# Mutating a minibinder against a glyoxalase-like protein

The starting design is a 91-residue minibinder that lays its first strand alongside a strand of its target, a glyoxalase-like domain-containing protein from Plectosphaerellaceae. All structures and binding outcomes here are computed predictions, not measurements.

Target: MSAPFLDHLVILLPHAALISPPEWLRSAFHLYPGGQHADNRTANTLVLLPDGTYLELIAFLPHVPPDDRASHPWGREPDGHLVDYALSLAAGPASSATPEALFAPIRQRIAADASAPLRYPAPKTGGRTQKDGTEIRWATSFPEAAAPSVPFTRGELPFWCLDRTDRRLRVPYHEPGNVRHPSGAKGVRALDVSVSSREALEVYALIQGVEGRPDEDGWTVWDLAAPEGPPSALRVRVRDGTAAGGKEKIKLTILTERGTEAKRIGGEIAEGVELWIDLEPET

Starting design: MADEDETEAQYEFERDDGRPPVTLVARFDARGRAIDAELSNLDDDEIDAAIRRLREQGRGDARRDGDRIVVEFDPDVTEDAVRKLILEALR

In silico complex, binder last:
Amino acid sequence: MSAPFLDHLVILLPHAALISPPEWLRSAFHLYPGGQHADNRTANTLVLLPDGTYLELIAFLPHVPPDDRASHPWGREPDGHLVDYALSLAAGPASSATPEALFAPIRQRIAADASAPLRYPAPKTGGRTQKDGTEIRWATSFPEAAAPSVPFTRGELPFWCLDRTDRRLRVPYHEPGNVRHPSGAKGVRALDVSVSSREALEVYALIQGVEGRPDEDGWTVWDLAAPEGPPSALRVRVRDGTAAGGKEKIKLTILTERGTEAKRIGGEIAEGVELWIDLEPET
Amino acid sequence: MADEDETEAQYEFERDDGRPPVTLVARFDARGRAIDAELSNLDDDEIDAAIRRLREQGRGDARRDGDRIVVEFDPDVTEDAVRKLILEALR
């Protein structure tokens, strides 16, 4: 059974910050050109990392009507924070299994657990034909509440982005110029996720196929694979009642090259909203 | 209940001029054969040209529905064929 790996993180920005990124963002990362999504609601810019993960900086376009925005999976999220993240799967070198076939057992385990607060639908197929005729194909599955009466919070559990074509076509991290960053960023060190219930936390064991390891600070920890490179620490805890509105559901720590300075970058990204990312060097 | 009898796919076709991609939303049966498809993000000239080309291909019924194109492909048309037929119609 192939282990899930981190595909990407989704950061929702105000459109102005996407168009004119703040200095701290440009000073840390090489911004890879994105585009406007076909639904005419969002545009993006990417940060490609040498370990094969990436950040999607996404924004709603200024003219999108509120009802159109609200219908988007991230449309009810406020600007200026990490809103979601995606996992993926790949067959090993000796296997011809499709990513959908690798995902089906995970999907089925979650559906069979009566206490799970969500389920994953069968992946929806998608693709893009580039200007030069290159076809890129994938499938996605976004989690849904297990029942209409069950509370659901976007970003507490990942969505899935499963490549049907060579991942490097969709995420060209093999080109050195695409992944060279002023900060020395090379991957994800840690992903901290605060969930609303123990039942949501327990889904992570079904996703990972193993129990997590409790730590002394109240987190449950898994190793989360990367496409190429060392694993991240995936740390999950149940949010206590003092957490402010769930705005910091997901916290990102970027791995940087050995010898770089551990520091925190960020600042105000929307009115009254701060976005912060930790950088930690390889030891 | 099983929810896997039909699948839905969304494809984007990039343009040279920086406009948003043309969007294809298509549904397929369990064997990967086309049920129907819808194109959007086209201007009026593109809609007229694409419908003409789809009709000339003869692999399904294409019609205009407002600012969209609806295509009901013949039952033997597969997912790969749908994408190729649409790409050719958009040239």

Residues below belong to the binder unless marked as the target's. E8, Q10, E12 and E14 form a ladder of backbone hydrogen bonds with target T125, G127 and T129. P21, T23 and N41 meet the target loop around A38, while the second helix offers salt bridges from E79, D80 and R83. Each design is made from the baseline, the best design so far, and compared with it.

## Q10H+L87I

Problem: Is Q10H+L87I a predicted upgrade?

Solution: No, more of a sidegrade, so the baseline stays. Position 10 bonds to target T125 and G127 through its backbone, which histidine supplies just as glutamine does. On the second helix, I87 still rests against target T129 and also reaches target E135.

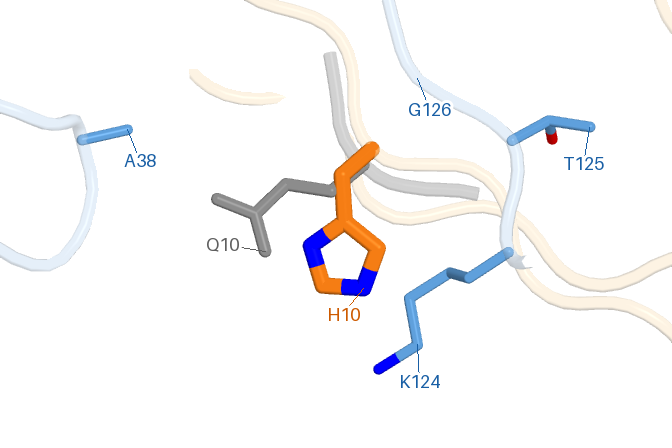
Q10H near target K124, T125 and G126, with the old side chain gray, the new one orange and target residues blue. Only one of the repeated predictions is pictured each time, with dashes for its possible hydrogen bonds; some don't hold up in repeat predictions, and the text doesn't count them.

## T23V+R83E

Problem: True or false: relative to the baseline, T23V+R83E is expected to favor binding.

Solution: False; it is expected to disfavor binding and is dropped. On the second strand, V23 still touches target A38. The charge reversal at 83 trades a salt bridge with target E135 for one with target R137, but puts two acids close together. E79 also loses its bridge to target R164. These charge changes may be the cost, though neither mutation is tested alone.

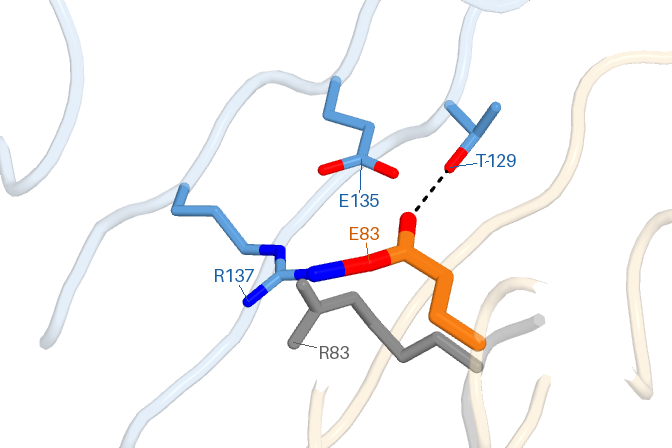
R83E beside target T129, E135 and R137.

## A9N+D80W

Problem: How is predicted binding affected by A9N+D80W?

Solution: Very negatively, and the pair is discarded. In the baseline, little A9 sits against target T125 and D80 pairs with target R137. The mutant cannot be placed reliably, so contacts cannot tell us whether the polar strand residue or the bulky, uncharged helix residue is responsible.

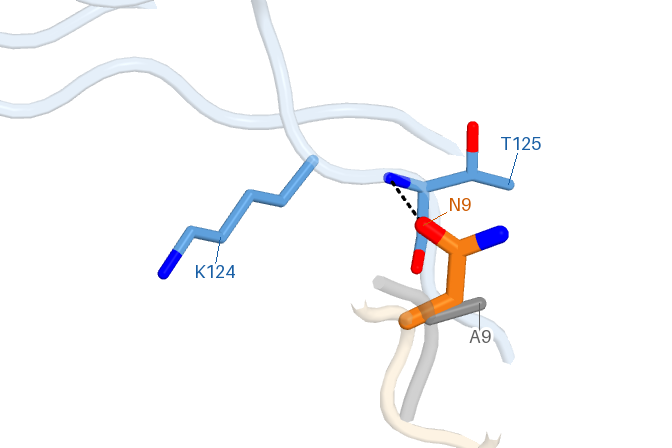
A9N beside target K124 and T125.

## E12I+G60A

Problem: Is E12I+G60A modelled to bind more tightly than the baseline?

Solution: No, about as tightly, and it is not kept. I12 preserves glutamate's backbone bonds and its packing against target A38 and R128. Position 60, on the fourth strand, has no lasting target contact either way.

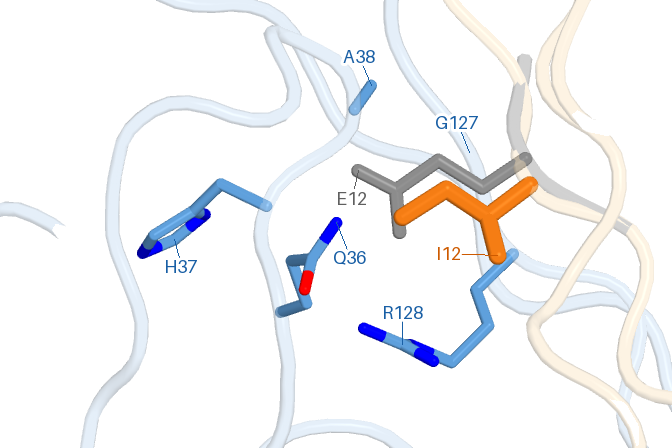
E12I among target H37, A38, G127 and R128.

## E12A+T23Y

Problem: Would E12A+T23Y be preferred over the baseline for engaging the target?

Solution: No; neither is predicted to bind better, so the baseline stands. A12 keeps the backbone bonds but gives up its packing. Y23 spreads across target H37, A38 and N40, bonding to the backbone of the first, while N41 loses both hydrogen bonds to that loop. Gains and losses may cancel.

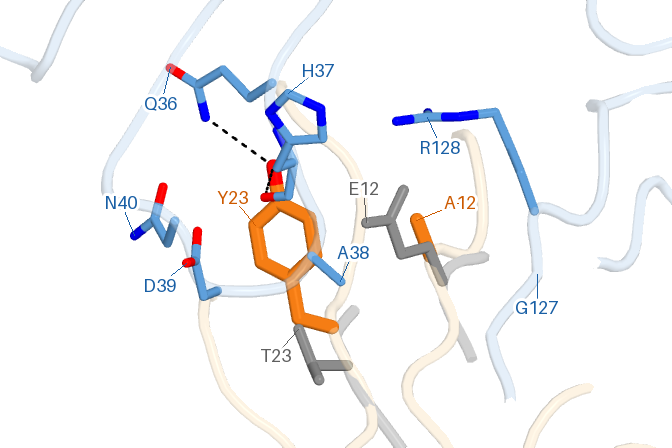
E12A+T23Y near target H37, A38, N40 and R128.

## F13Y+R31D

Problem: Is the binder predicted to bind better with F13Y+R31D?

Solution: Yes, better, and this becomes the baseline. Y13 lies against target T129 as phenylalanine does, and loop position 31 makes no consistent contact before or after. Nearby, E12 gains a salt bridge with target R128 and Y11 reaches target T125, while T23 leaves target A38. The mutated residues' own contacts do not explain the gain, and neither earns sole credit.

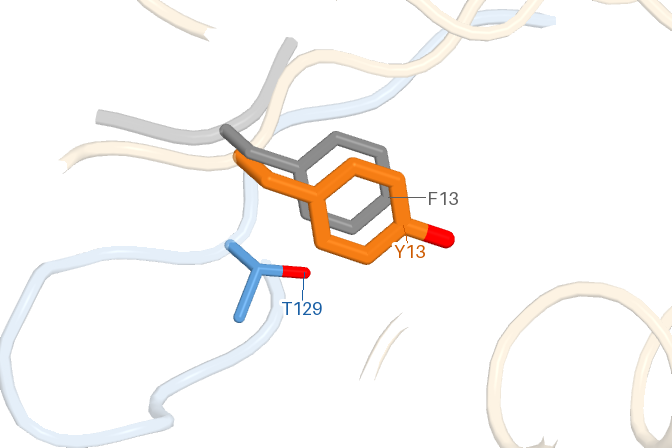
F13Y beside target T129.

## E14D+R83Q

Problem: Is E14D+R83Q a computed upgrade?

Solution: No, a downgrade, and it is set aside. Just past the first strand, the shorter D14 keeps the salt bridge to target R128 but loses the hydrogen bond to the backbone of target K131. Q83 forfeits arginine's bridge and only grazes target E135 and R137. Either loss could matter, even though D80 regains a bridge to target R137.

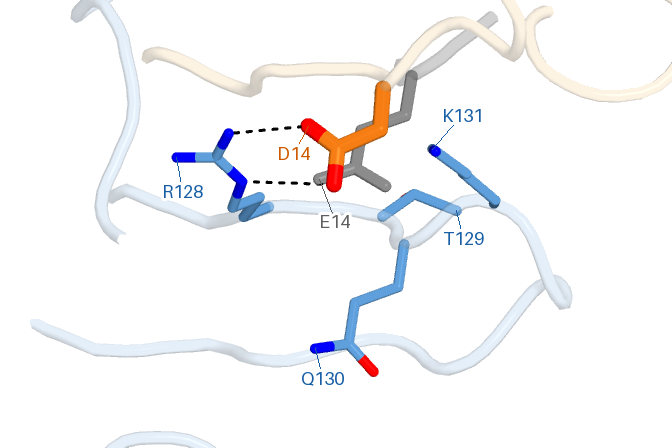
E14D beside target R128, Q130 and K131.

## Y11R

Problem: True or false: Y11R is predicted to favor binding over the baseline.

Solution: False; it is predicted to disfavor binding strongly, so tyrosine stays. Y11 covers target T125, G126 and G127, where the glycines leave backbone exposed for a flat ring. Arginine yields no dependable arrangement of the complex. Plausibly the ring is missed, and a positive charge is unwelcome near target R137.

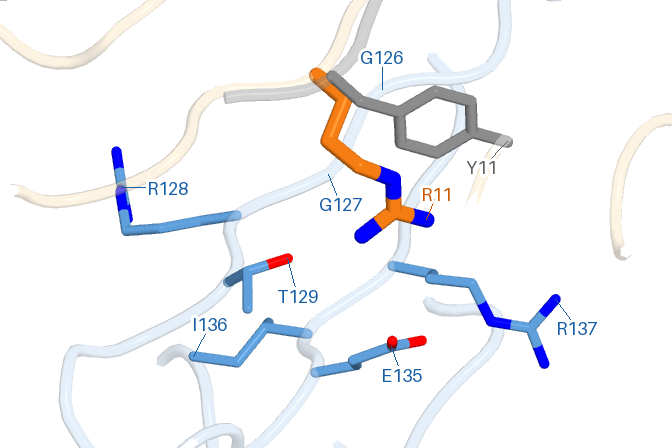
Y11R near target G126, G127, E135 and R137.

## E12Q+E14I

Problem: How is modelled binding affected by E12Q+E14I?

Solution: It isn't, really, and the baseline holds. Both salt bridges to target R128 disappear, but Q12 hydrogen-bonds to that arginine and to the backbone of target Q36. I14 lies along target R128 through K131, and T23 returns to target A38. With both positions keeping their backbone pairing, these contacts may make up for the lost charges.

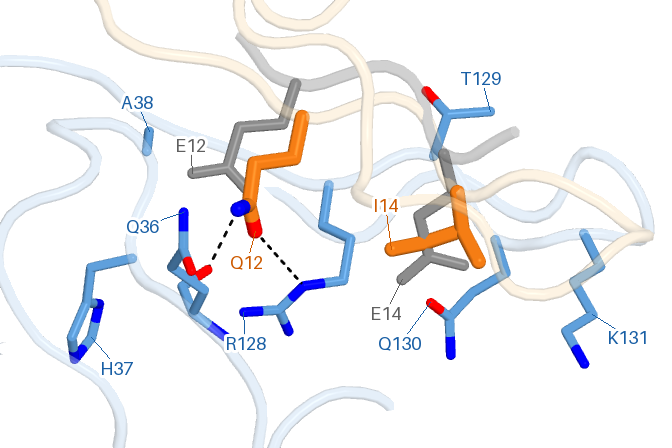
E12Q+E14I near target Q36, A38, R128 and K131.

## E14N

Problem: Is E14N expected to bind more tightly than the baseline?

Solution: No, less tightly, so glutamate remains. N14 gains a hydrogen bond to target Q130 but loses the bridge to target R128 and the bond to target K131. Isoleucine's loss of the same contacts is tolerated, perhaps because it packs more broadly or comes with Q12.

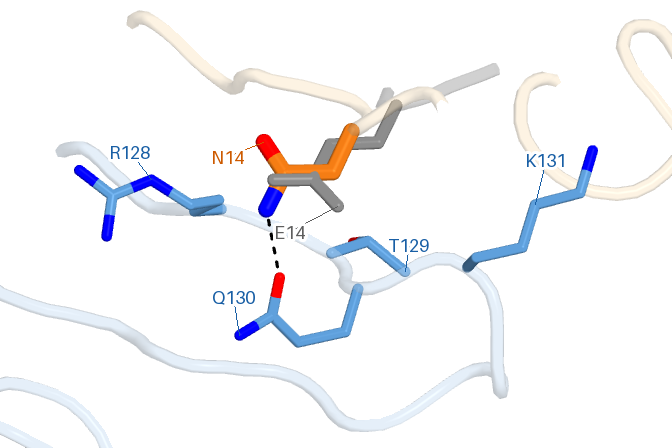
E14N beside target R128, Q130 and K131.

## Y11W

Problem: Would Y11W be preferred over the baseline?

Solution: Yes, it is predicted to bind better and is carried forward. W11 leaves target T125 but still covers the two glycines, now reaching target R128, E135 and R137 and hydrogen-bonding to target T129. The larger ring, with its NH donor, appears to suit this surface.

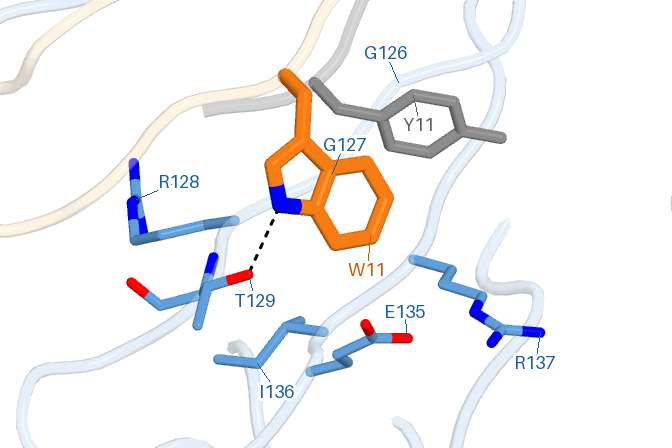
Y11W near target G126, G127, T129, E135 and R137.

## L87R

Problem: Does L87R give better predicted binding?

Solution: No, about the same, and leucine stays. Arginine's long side chain preserves the helix's contact with target T129 and adds one with target G133, without forming a salt bridge.

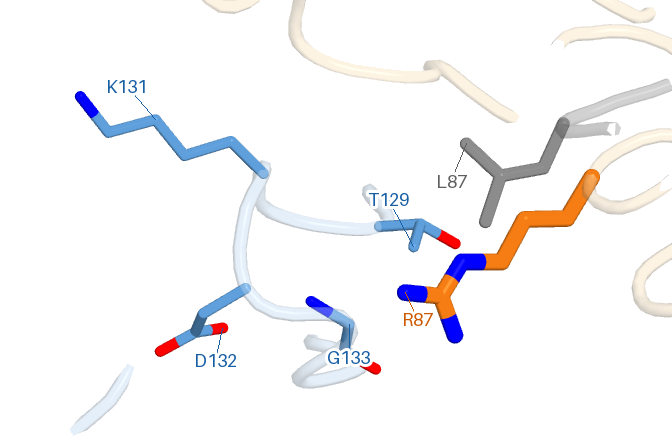
L87R near target T129, D132 and G133.

## T23D+G60A

Problem: Is T23D+G60A a predicted upgrade?

Solution: Yes, an upgrade, and the new baseline. D23 stays against target A38 but lacks the hydrogen bond T23 makes to its backbone, and A60 has no stable target contact. The contacts do not explain the gain. G60A brings no net benefit alongside E12I, but that comparison does not isolate D23.

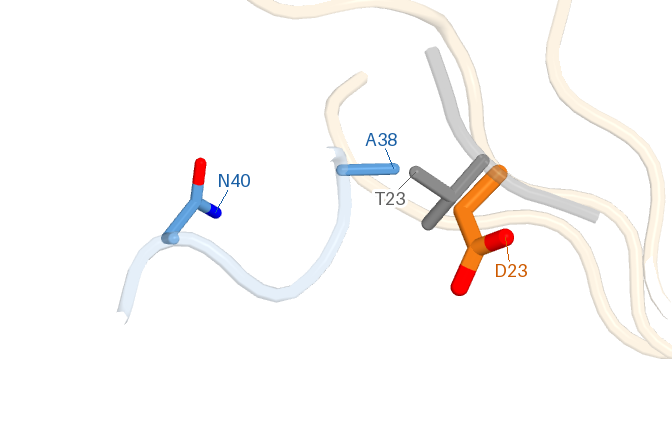
T23D beside target A38 and N40.

## Y13L+E14Y

Problem: True or false: relative to the baseline, Y13L+E14Y favors modelled binding.

Solution: False; modelled binding suffers greatly, and the pair is rejected. L13 scarcely reaches target T129, where the aromatic ring rests in the baseline. Y14 keeps its packing and backbone pairing but loses the bond to target K131, and N41 lets go of target N40. Either mutation, or both, could be responsible.

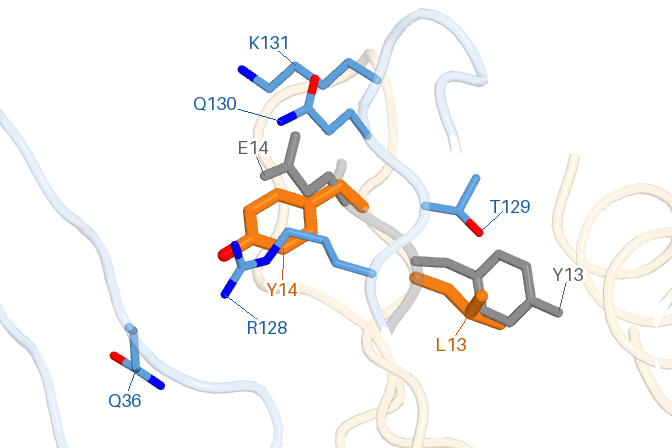
Y13L+E14Y near target R128, T129, Q130 and K131.

## Y11W+F13Y+T23D+R31D+G60A

The best design overall carries these mutations. It is predicted to bind far better than the start, with a confidently modelled interface.

Final design: MADEDETEAQWEYERDDGRPPVDLVARFDADGRAIDAELSNLDDDEIDAAIRRLREQGRADARRDGDRIVVEFDPDVTEDAVRKLILEALR

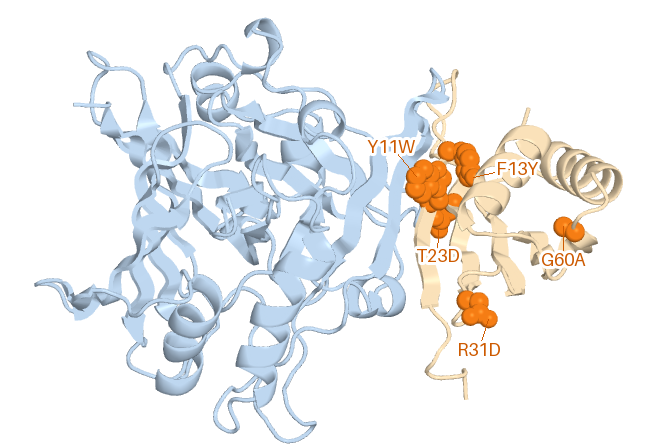
The final complex, with the target pale blue, the binder pale orange and side chains that differ from the start as orange spheres.

What does this target want? The predictions favor a strand whose positions 10, 12 and 14 pair with the backbone of target T125, G127 and T129. They favor a large aromatic at 11, with tryptophan ahead of tyrosine. The best design also has tyrosine at 13, glutamates at 12 and 14 near target R128, aspartate at 23 against target A38, and arginine at 83 bridging to target E135. Positions 10, 12 and 87 appear tolerant.

The predictions argue against arginine at 11 and asparagine at 14. On the less certain evidence of paired mutations, they also discourage removing the ring at 13, replacing R83, or combining asparagine at 9 with tryptophan at 80.